The target was an SprT domain-containing protein from Bacteroidales.

Target sequence: MIATIPYIENKFQEYNELIFDGKLPELPIKLSKAKTSLGQLAFKRRRTWYGRTVYSDFRLRVSTHFDLPENELEDIIIHEMIHYYIFVNRLKDKSAHGPLFRQMMKDTNIRYGRNISISRKQKELTTATQ

Starting binder: QSIKEIQVKKIAKKEGMSEEEENKFLEFINNYDDEDVPFKKMSKDEADRFFYFAFQEFKEFVDDDDDEFFMFYSAFF

Predicted starting complex, target first:
């Protein structure tokens, strides 16, 4: 299965309600041709005149380079939604996949029967172009 | 000198990048978490492939005038 924008928009709404209590604001959904990532949460960072860091312009992107089972594509979308949740709620973590991300990922996997991970090996993935 | 720095310098020299462009590319590469992508264990061929693809993505995703950042679900070789 190769992701489409309508598919991702529908899954974002579904998982926002199921996992995140409907609390995630809608954001632009994009496709990418990335070969080094399955999905990306893109954003801008700026410092205000008074010194506060502001994050803005969030976009959820899914690569079309890979042809994946639907459950793996769903897990990519949820993975990026966990990052988005952390930003939206102004929560702190030590790194991109720090203790907070990992705890939320583990809880999501247990509660909802998911198989979200930190990263994937390309040997385990099928490319859409071959 | 890290694999990230070595590969970024190699590409920057090949592509004729300014110091500012090179630093932006290194910043982009640093969006890939070392815990997620085993940079220290990569072979030369794996690193060459990864950084070649990452450079193509850098050119596509990063605006010269803006601080753009990413949280990646990484796919490494």
């Amino acid at each position: 299965m190769i992701a489409t924008i309508p598919y991702i928009e529908n899954k974002f709404q579904e998982y926002n309600e199921l996992i995140f209590d409907g609390k995630l604001p809608e954001l632009p959904i994009k496709l990418s041709k990335a070969k080094t990532s399955l999905g990306q949460l893109a954003f801008k960072r700026r410092r205000t005149w008074y010194g506060r860091t502001v994050y803005s312009d969030f976009r959820l992107r899914v690569s079309t380079h890979f042809d994946l089972p639907e459950n793996e594509l769903e897990d990519i979308i949820i993975h990026e939604m966990i990052h988005y949740y952390i930003f939206v709620n102004r929560l702190k973590d030590k790194s991109a996949h720090g203790p907070l991300f990992r705890q939320m990922m583990k809880d999501t996997n247990i509660r909802y029967g998911r198989n979200i991970s930190i990263s994937r090996k390309q040997k385990e993935l099928t490319t859409a172009t071959q | 000198q890290s694999i990230k720095e070595i590969q970024v310098k190699k590409i920057a020299k090949k592509e004729g990048m300014s110091e500012e462009e090179e630093n932006k590319f290194l910043e982009f590469i640093n969006n890939y978490d070392d815990e997620d992508v085993p940079f220290k264990k990569m072979s030369k061929d794996e690193a060459d492939r990864f950084f070649y693809f990452a450079f193509q993505e850098f050119k596509e995703f990063v605006d010269d005038d803006d601080d753009e950042f990413f949280m990646f679900y990484s796919a490494f070789f």

All structures and effects on binding described here came from a structure prediction model, and none were measured.

The first variant swapped the binder's Asp36 to Tyr, which appeared to compromise predicted binding. From its loop, the aspartate had hydrogen-bonded to the target's His97, rested against Ile118 and reached Ser119 through its backbone. With tyrosine, the model could not place the binder reliably, leaving the cause unclear. The starting design remained the current lead.

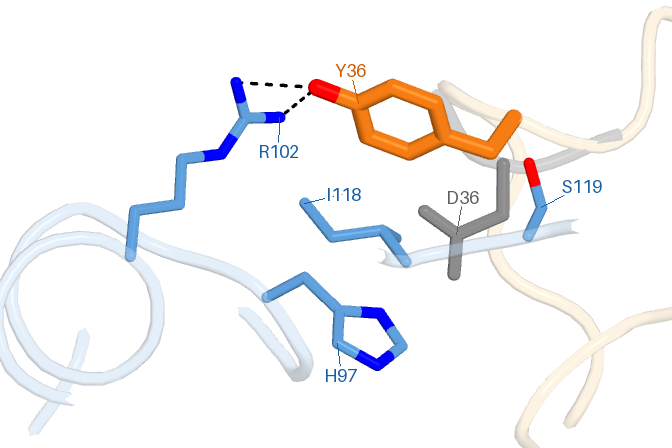
Asp36 to Tyr beside the target's His97, Arg102, Ile118 and Ser119, with the old side chain in gray, the new one in orange and target residues in blue. Here and below, any dashes link polar atoms that lie close in one sampled model; the text follows the consensus of the predictions, so the two can differ.

With Asp66 swapped to Ser, the binder roughly matched the current lead in predicted binding. This loop aspartate had formed a salt bridge with the target's Lys44, while serine made no lasting contact. The charge pair was apparently dispensable, as exposed ones often are, but removing it gained nothing and Asp66 stayed.

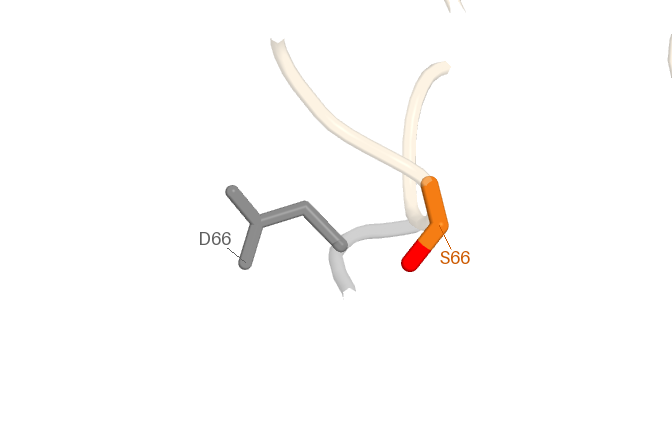
Asp66 to Ser, with the old binder laid onto the new pose and no target residue near enough to draw.

Swapping Ala75 to Ser was predicted to leave the target held much more weakly. The alanine sat in the binder's strand, nestled against the target's Ser37, Leu38, Phe66 and Gln122, and the variant had no dependable pose. Serine adds only a hydroxyl, so one plausible reading is that a polar group was unwelcome beside the greasy leucine and phenylalanine.

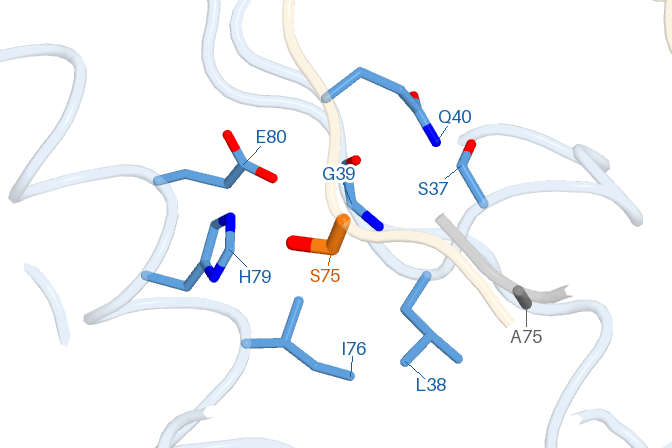
Ala75 to Ser, laid onto the earlier design's pose, with target residues including Ser37, Leu38 and Gly39.

Relative to the current lead, Phe76 to Trp was predicted to bind about the same. Both residues made backbone hydrogen bonds with the target's Arg120 and Gln122. Tryptophan kept the contact with Lys121, stopped leaning on Arg120 and hydrogen-bonded to Ser119. This strand position seemed to depend more on its backbone than on the choice of ring, and phenylalanine stayed.

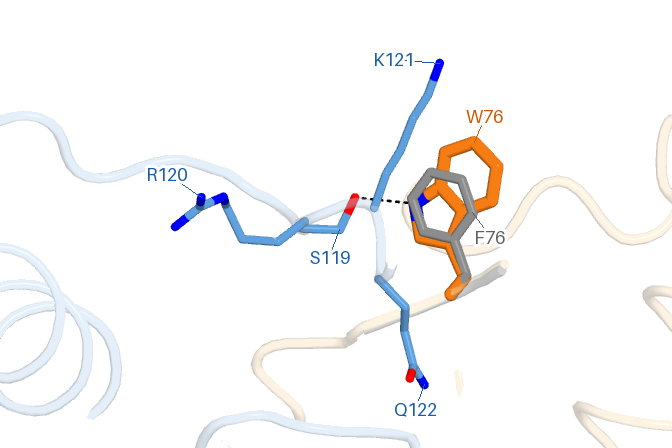
Phe76 to Trp alongside the target's Ser119, Arg120, Lys121 and Gln122.

When the binder took on Tyr32 to Glu, its predicted engagement with the target was impaired. The loop tyrosine had both covered the target's Thr36 and hydrogen-bonded to it, whereas glutamate only grazed it. New hydrogen bonds to the target's Ser95 and His97 appeared elsewhere, but apparently could not make up for the ring and its hydroxyl.

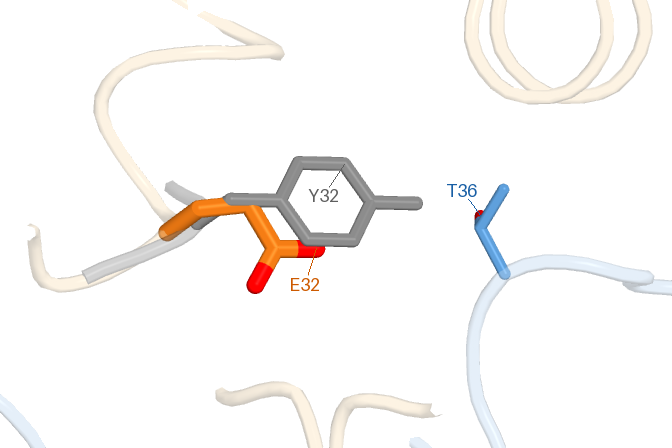
Tyr32 to Glu near the target's Thr36.

Glu68 to Leu appeared to boost predicted binding. In the loop just before the binder's strand, glutamate had formed a salt bridge with the target's Arg59. Leucine gave that up for light brushes with Ala42, Phe43, Lys44 and Arg59. Such faint contacts hardly explain the gain, though a nonpolar side chain may have suited the hydrocarbon stems of lysine and arginine. This variant became the current lead.

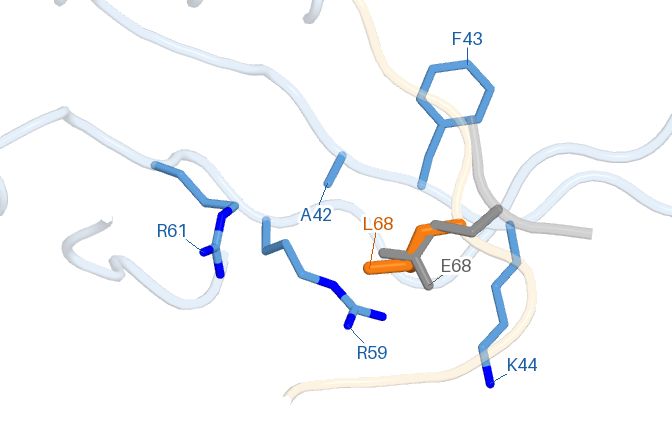
Glu68 to Leu beside the target's Ala42, Phe43, Lys44, Arg59 and Arg61.

With Asp36 to Tyr in place, now alongside Leu68, the binder underperformed the current lead in the predictions. This time there was a pose to read. Tyrosine hydrogen-bonded to the target's Arg102 and lay against Ile118 and Ser119, but lost His97, while the binder's Tyr73 lost its bond to the backbone of the target's Ser117. A compact acid seemed the better partner for the histidine.

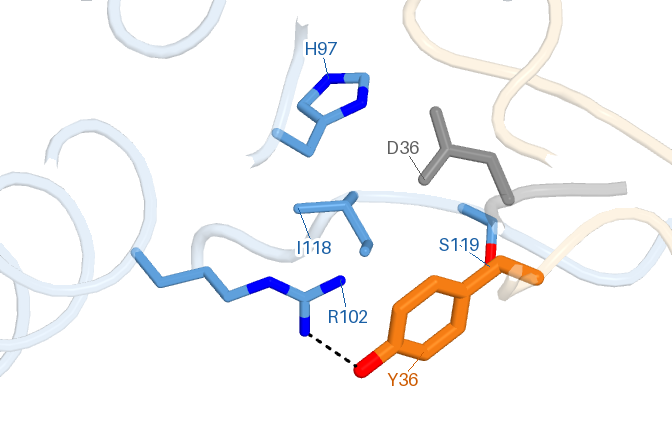
Asp36 to Tyr in the Leu68 design, with the target's His97, Arg102, Ile118 and Ser119.

Adopting Phe53 to Leu was expected to loosen the hold on the target. Both side chains, projecting from the binder's third helix, touched the target's Lys35, so the contacts alone did not explain the drop. A flat aromatic face may support a lysine side chain better than branched leucine can.

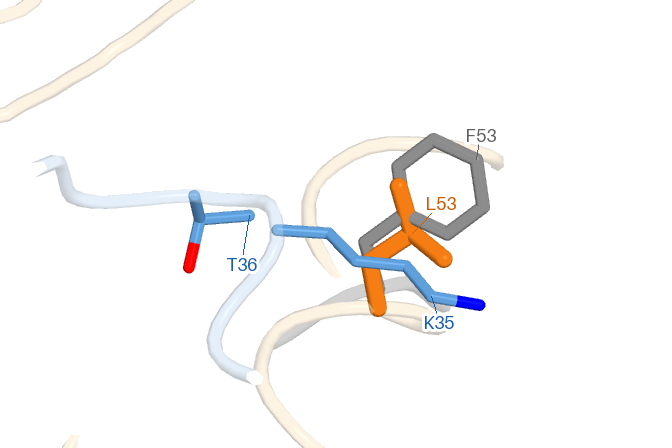
Phe53 to Leu next to the target's Lys35 and Thr36.

Compared with the current lead, Ala54 to Arg was predicted to bind far worse. The alanine, on the same helix, had only just reached the target's Thr36, and the arginine variant gave no trustworthy pose. There may have been no room for a long side chain, and a positive charge near the target's Lys35 could have added to the trouble.

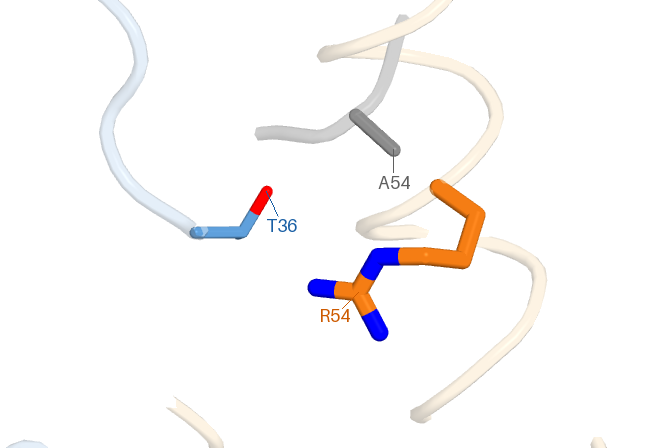
Ala54 to Arg near the target's Thr36.

Taking on Phe53 to Gln impaired the binder's predicted engagement. Glutamine still touched the target's Lys35, and the binder's Glu57 gained hydrogen bonds to the backbone of that target loop. Farther away, however, the binder's Ala75 lost touch with the target's Phe66 and Gln122. Since both a nonpolar and a polar replacement had fallen short, the ring itself probably mattered.

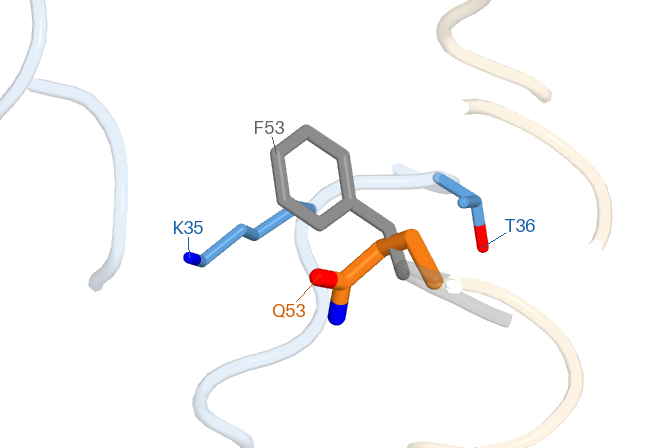
Phe53 to Gln next to the target's Lys35 and Thr36.

Phe50 to Met appeared to weaken binding in the model. The phenylalanine, also on the third helix, had pressed against the target's Thr36, but methionine found no stable contact. The binder's Glu57 moved closer to that threonine without rescuing the variant. A rigid ring probably covered this spot better than a flexible chain.

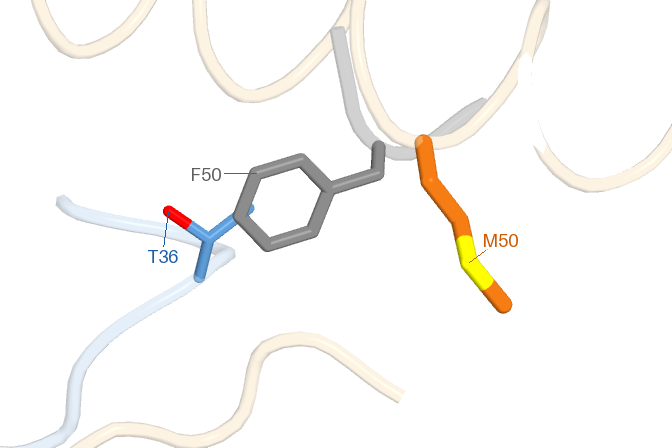
Phe50 to Met near the target's Thr36.

With Ala75 swapped to Glu, the binder was predicted to fall far short of the current lead. Glutamate abandoned the site by the target's Leu38 and Phe66 and took up the contacts with Ser119 through Gln122 that had belonged to the binder's Phe76. Meanwhile, the binder's Ser74 bonded to the backbone of the target's Thr36, as Ala75 once had. The end of the strand seemed to have slipped by one residue to avoid burying a charge.

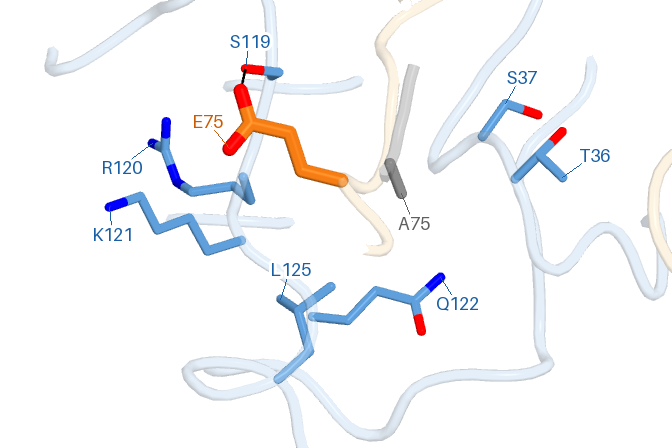
Ala75 to Glu with target residues including Thr36, Ser37, Ser119, Arg120, Lys121 and Gln122.

Swapping Tyr73 to Pro was expected to leave a far weaker hold on the target. The tyrosine had anchored the strand, pairing its backbone with the target's Leu38 and Gly39, contacting Ile76, His79 and Ser117 through Arg120, and hydrogen-bonding to Glu80 and Ser117. The model found no convincing placement for the variant. Proline lacks both the aromatic ring and the amide hydrogen used in strand pairing, and either loss could have been responsible.

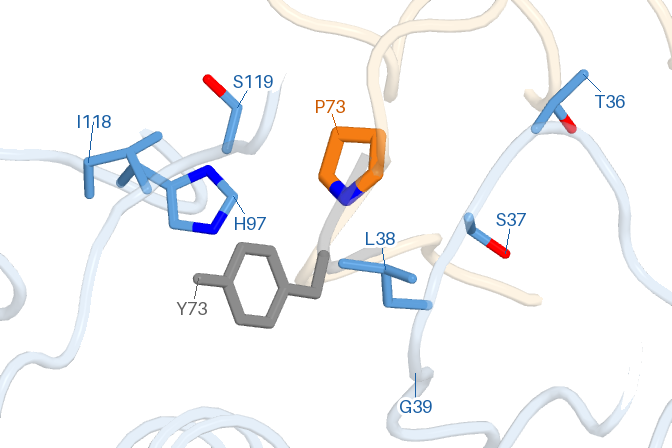
Tyr73 to Pro with target residues including Leu38, Gly39, His97, Ile118 and Ser119.

Relative to the current lead, Ser74 to Tyr was predicted to bind better. Serine had offered only backbone pairing with the target's Arg120. Tyrosine kept that, extended the pairing to Ile118 and lay against His97 and Ser119, probably filling space that serine had left open. Nearby, the binder's Asp36 traded its contacts with the target's Ile118 and Ser119 for a salt bridge to Arg102, and the binder's Asp33 reached the target's Ala96. The swap joined Leu68 in the current lead.

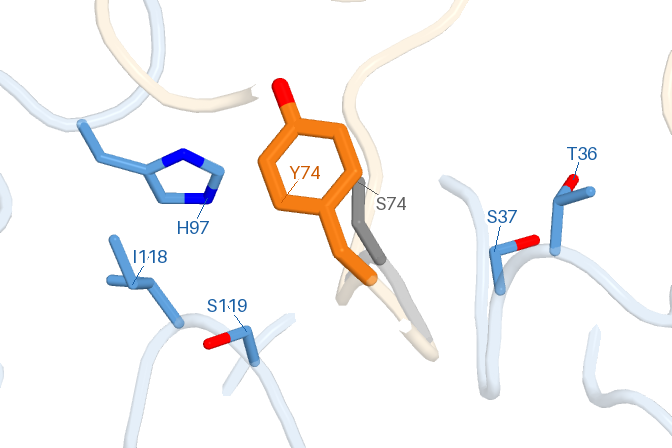
Ser74 to Tyr with the target's Thr36, Ser37, His97, Ile118 and Ser119.

When the binder took on Phe77 to His, its modelled engagement declined. The terminal phenylalanine had rested on the target's Gln122, which histidine hardly reached, and the binder's Ala75 lost its side-chain contact with the same glutamine. The larger, less polar ring may have helped hold the end of the strand down.

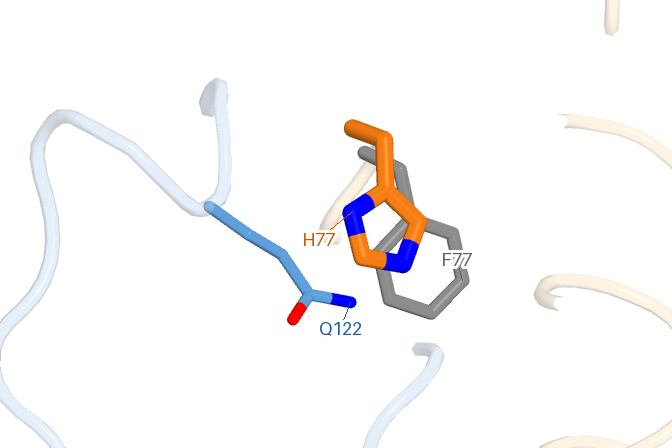
Phe77 to His beside the target's Gln122.

Tyr74 to Phe appeared to compromise predicted binding severely. Of tyrosine's contacts, phenylalanine kept only the backbone pairing with the target's Arg120, losing His97, Ile118 and Ser119. The binder's Asp33 also let go of the target's Ala96. The missing hydroxyl may have helped seat the ring in these polar surroundings, although it had shown no hydrogen bond of its own to the target.

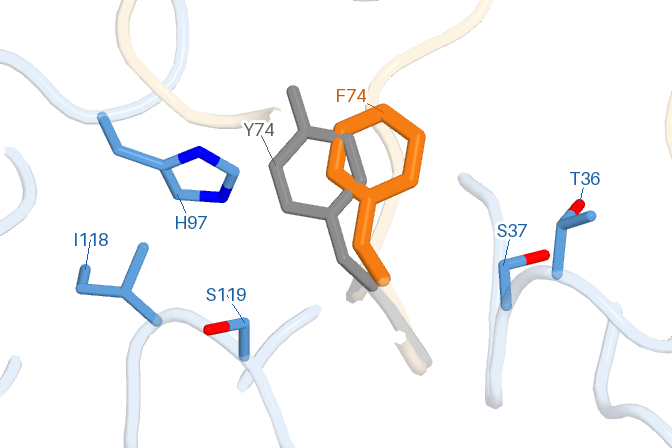
Tyr74 to Phe with the target's Thr36, Ser37, His97, Ile118 and Ser119.

With Glu57 swapped to Asp, the binder outperformed the current lead in the predictions. From the third helix, glutamate had touched the target's Ala34 and hydrogen-bonded to Thr36. Aspartate kept both contacts and added hydrogen bonds to the backbone of Lys35 and Thr36, while the binder's Asp64 gained a salt bridge with the target's Arg61. The shorter side chain probably held the same charge at a better distance from the loop's amides. This variant became the current lead.

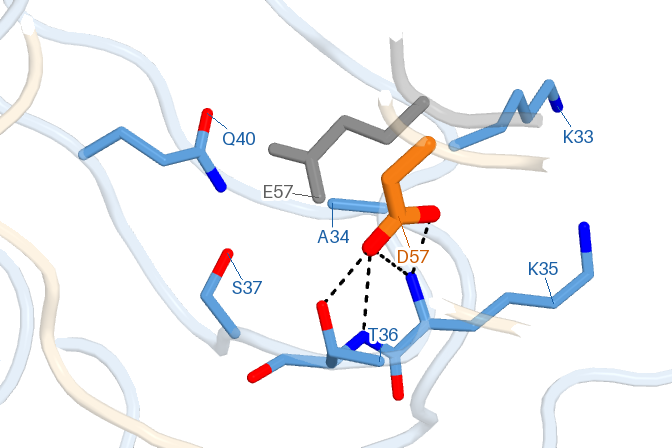
Glu57 to Asp with target residues including Lys33, Ala34, Lys35, Thr36 and Ser37.

Adopting Ala75 to Phe was predicted to weaken the hold on the target sharply. The ring kept alanine's neighbors and also reached the target's Arg120, Lys121 and Leu125, but the backbone hydrogen bond to Gln122 disappeared. Touching more of the target did not make a better fit. Together with the serine and glutamate variants, this suggested a site suited to something both small and nonpolar.

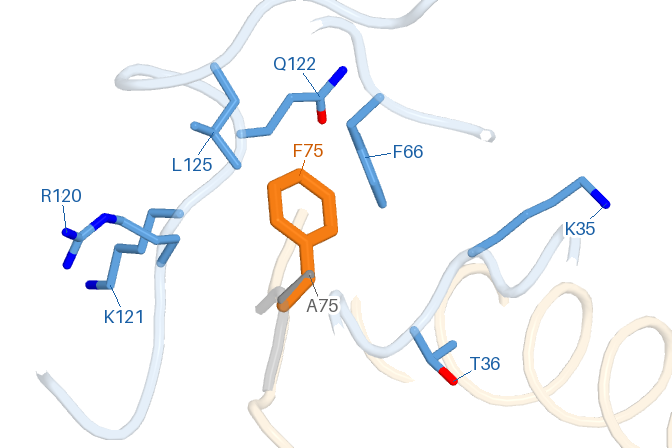
Ala75 to Phe with target residues including Thr36, Phe66, Arg120, Lys121, Gln122 and Leu125.

The best design overall carried Glu68 to Leu, Ser74 to Tyr and Glu57 to Asp. It had a confidently modelled interface and was predicted to bind far better than the starting design.

Final binder: QSIKEIQVKKIAKKEGMSEEEENKFLEFINNYDDEDVPFKKMSKDEADRFFYFAFQDFKEFVDDDDDLFFMFYYAFF

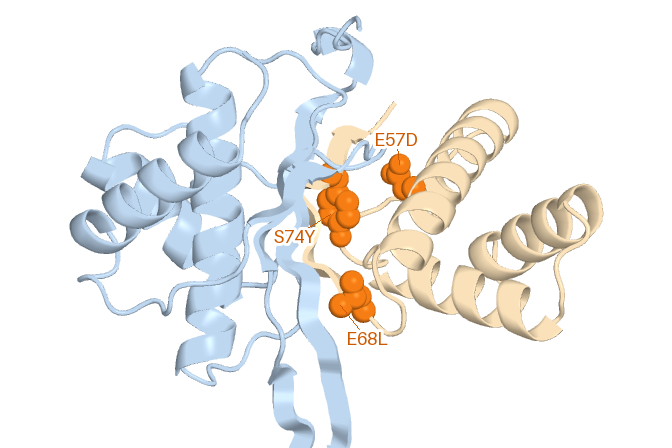
The whole final complex, with the target in pale blue, the binder in pale orange and the side chains that differ from the start as orange spheres.

Above all, the predictions favor a binder strand, running from Phe69 to Phe76, that pairs its backbone with the target's Thr36 to Phe43 stretch on one side and Ile118 to Gln122 on the other. Within it, they favor the anchoring Tyr73, a tyrosine at 74 against the target's His97, and alanine at 75 beside the target's Leu38 and Phe66. Position 76 tolerated either phenylalanine or tryptophan. Flanking the strand, the model preferred leucine to glutamate at 68 and phenylalanine to histidine at 77.

Around the target's Lys35 and Thr36, the predictions favor aromatic rings at binder positions 32, 50 and 53, a small residue at 54, and a short acid at 57 that can bond to the loop's backbone. They also favor aspartate at binder position 36, facing the target's His97 and Arg102, while the acid at binder position 66 seemed optional. The swaps to avoid most, by these predictions, are proline at 73, phenylalanine at 74, arginine at 54, and anything polar, charged or bulky at 75.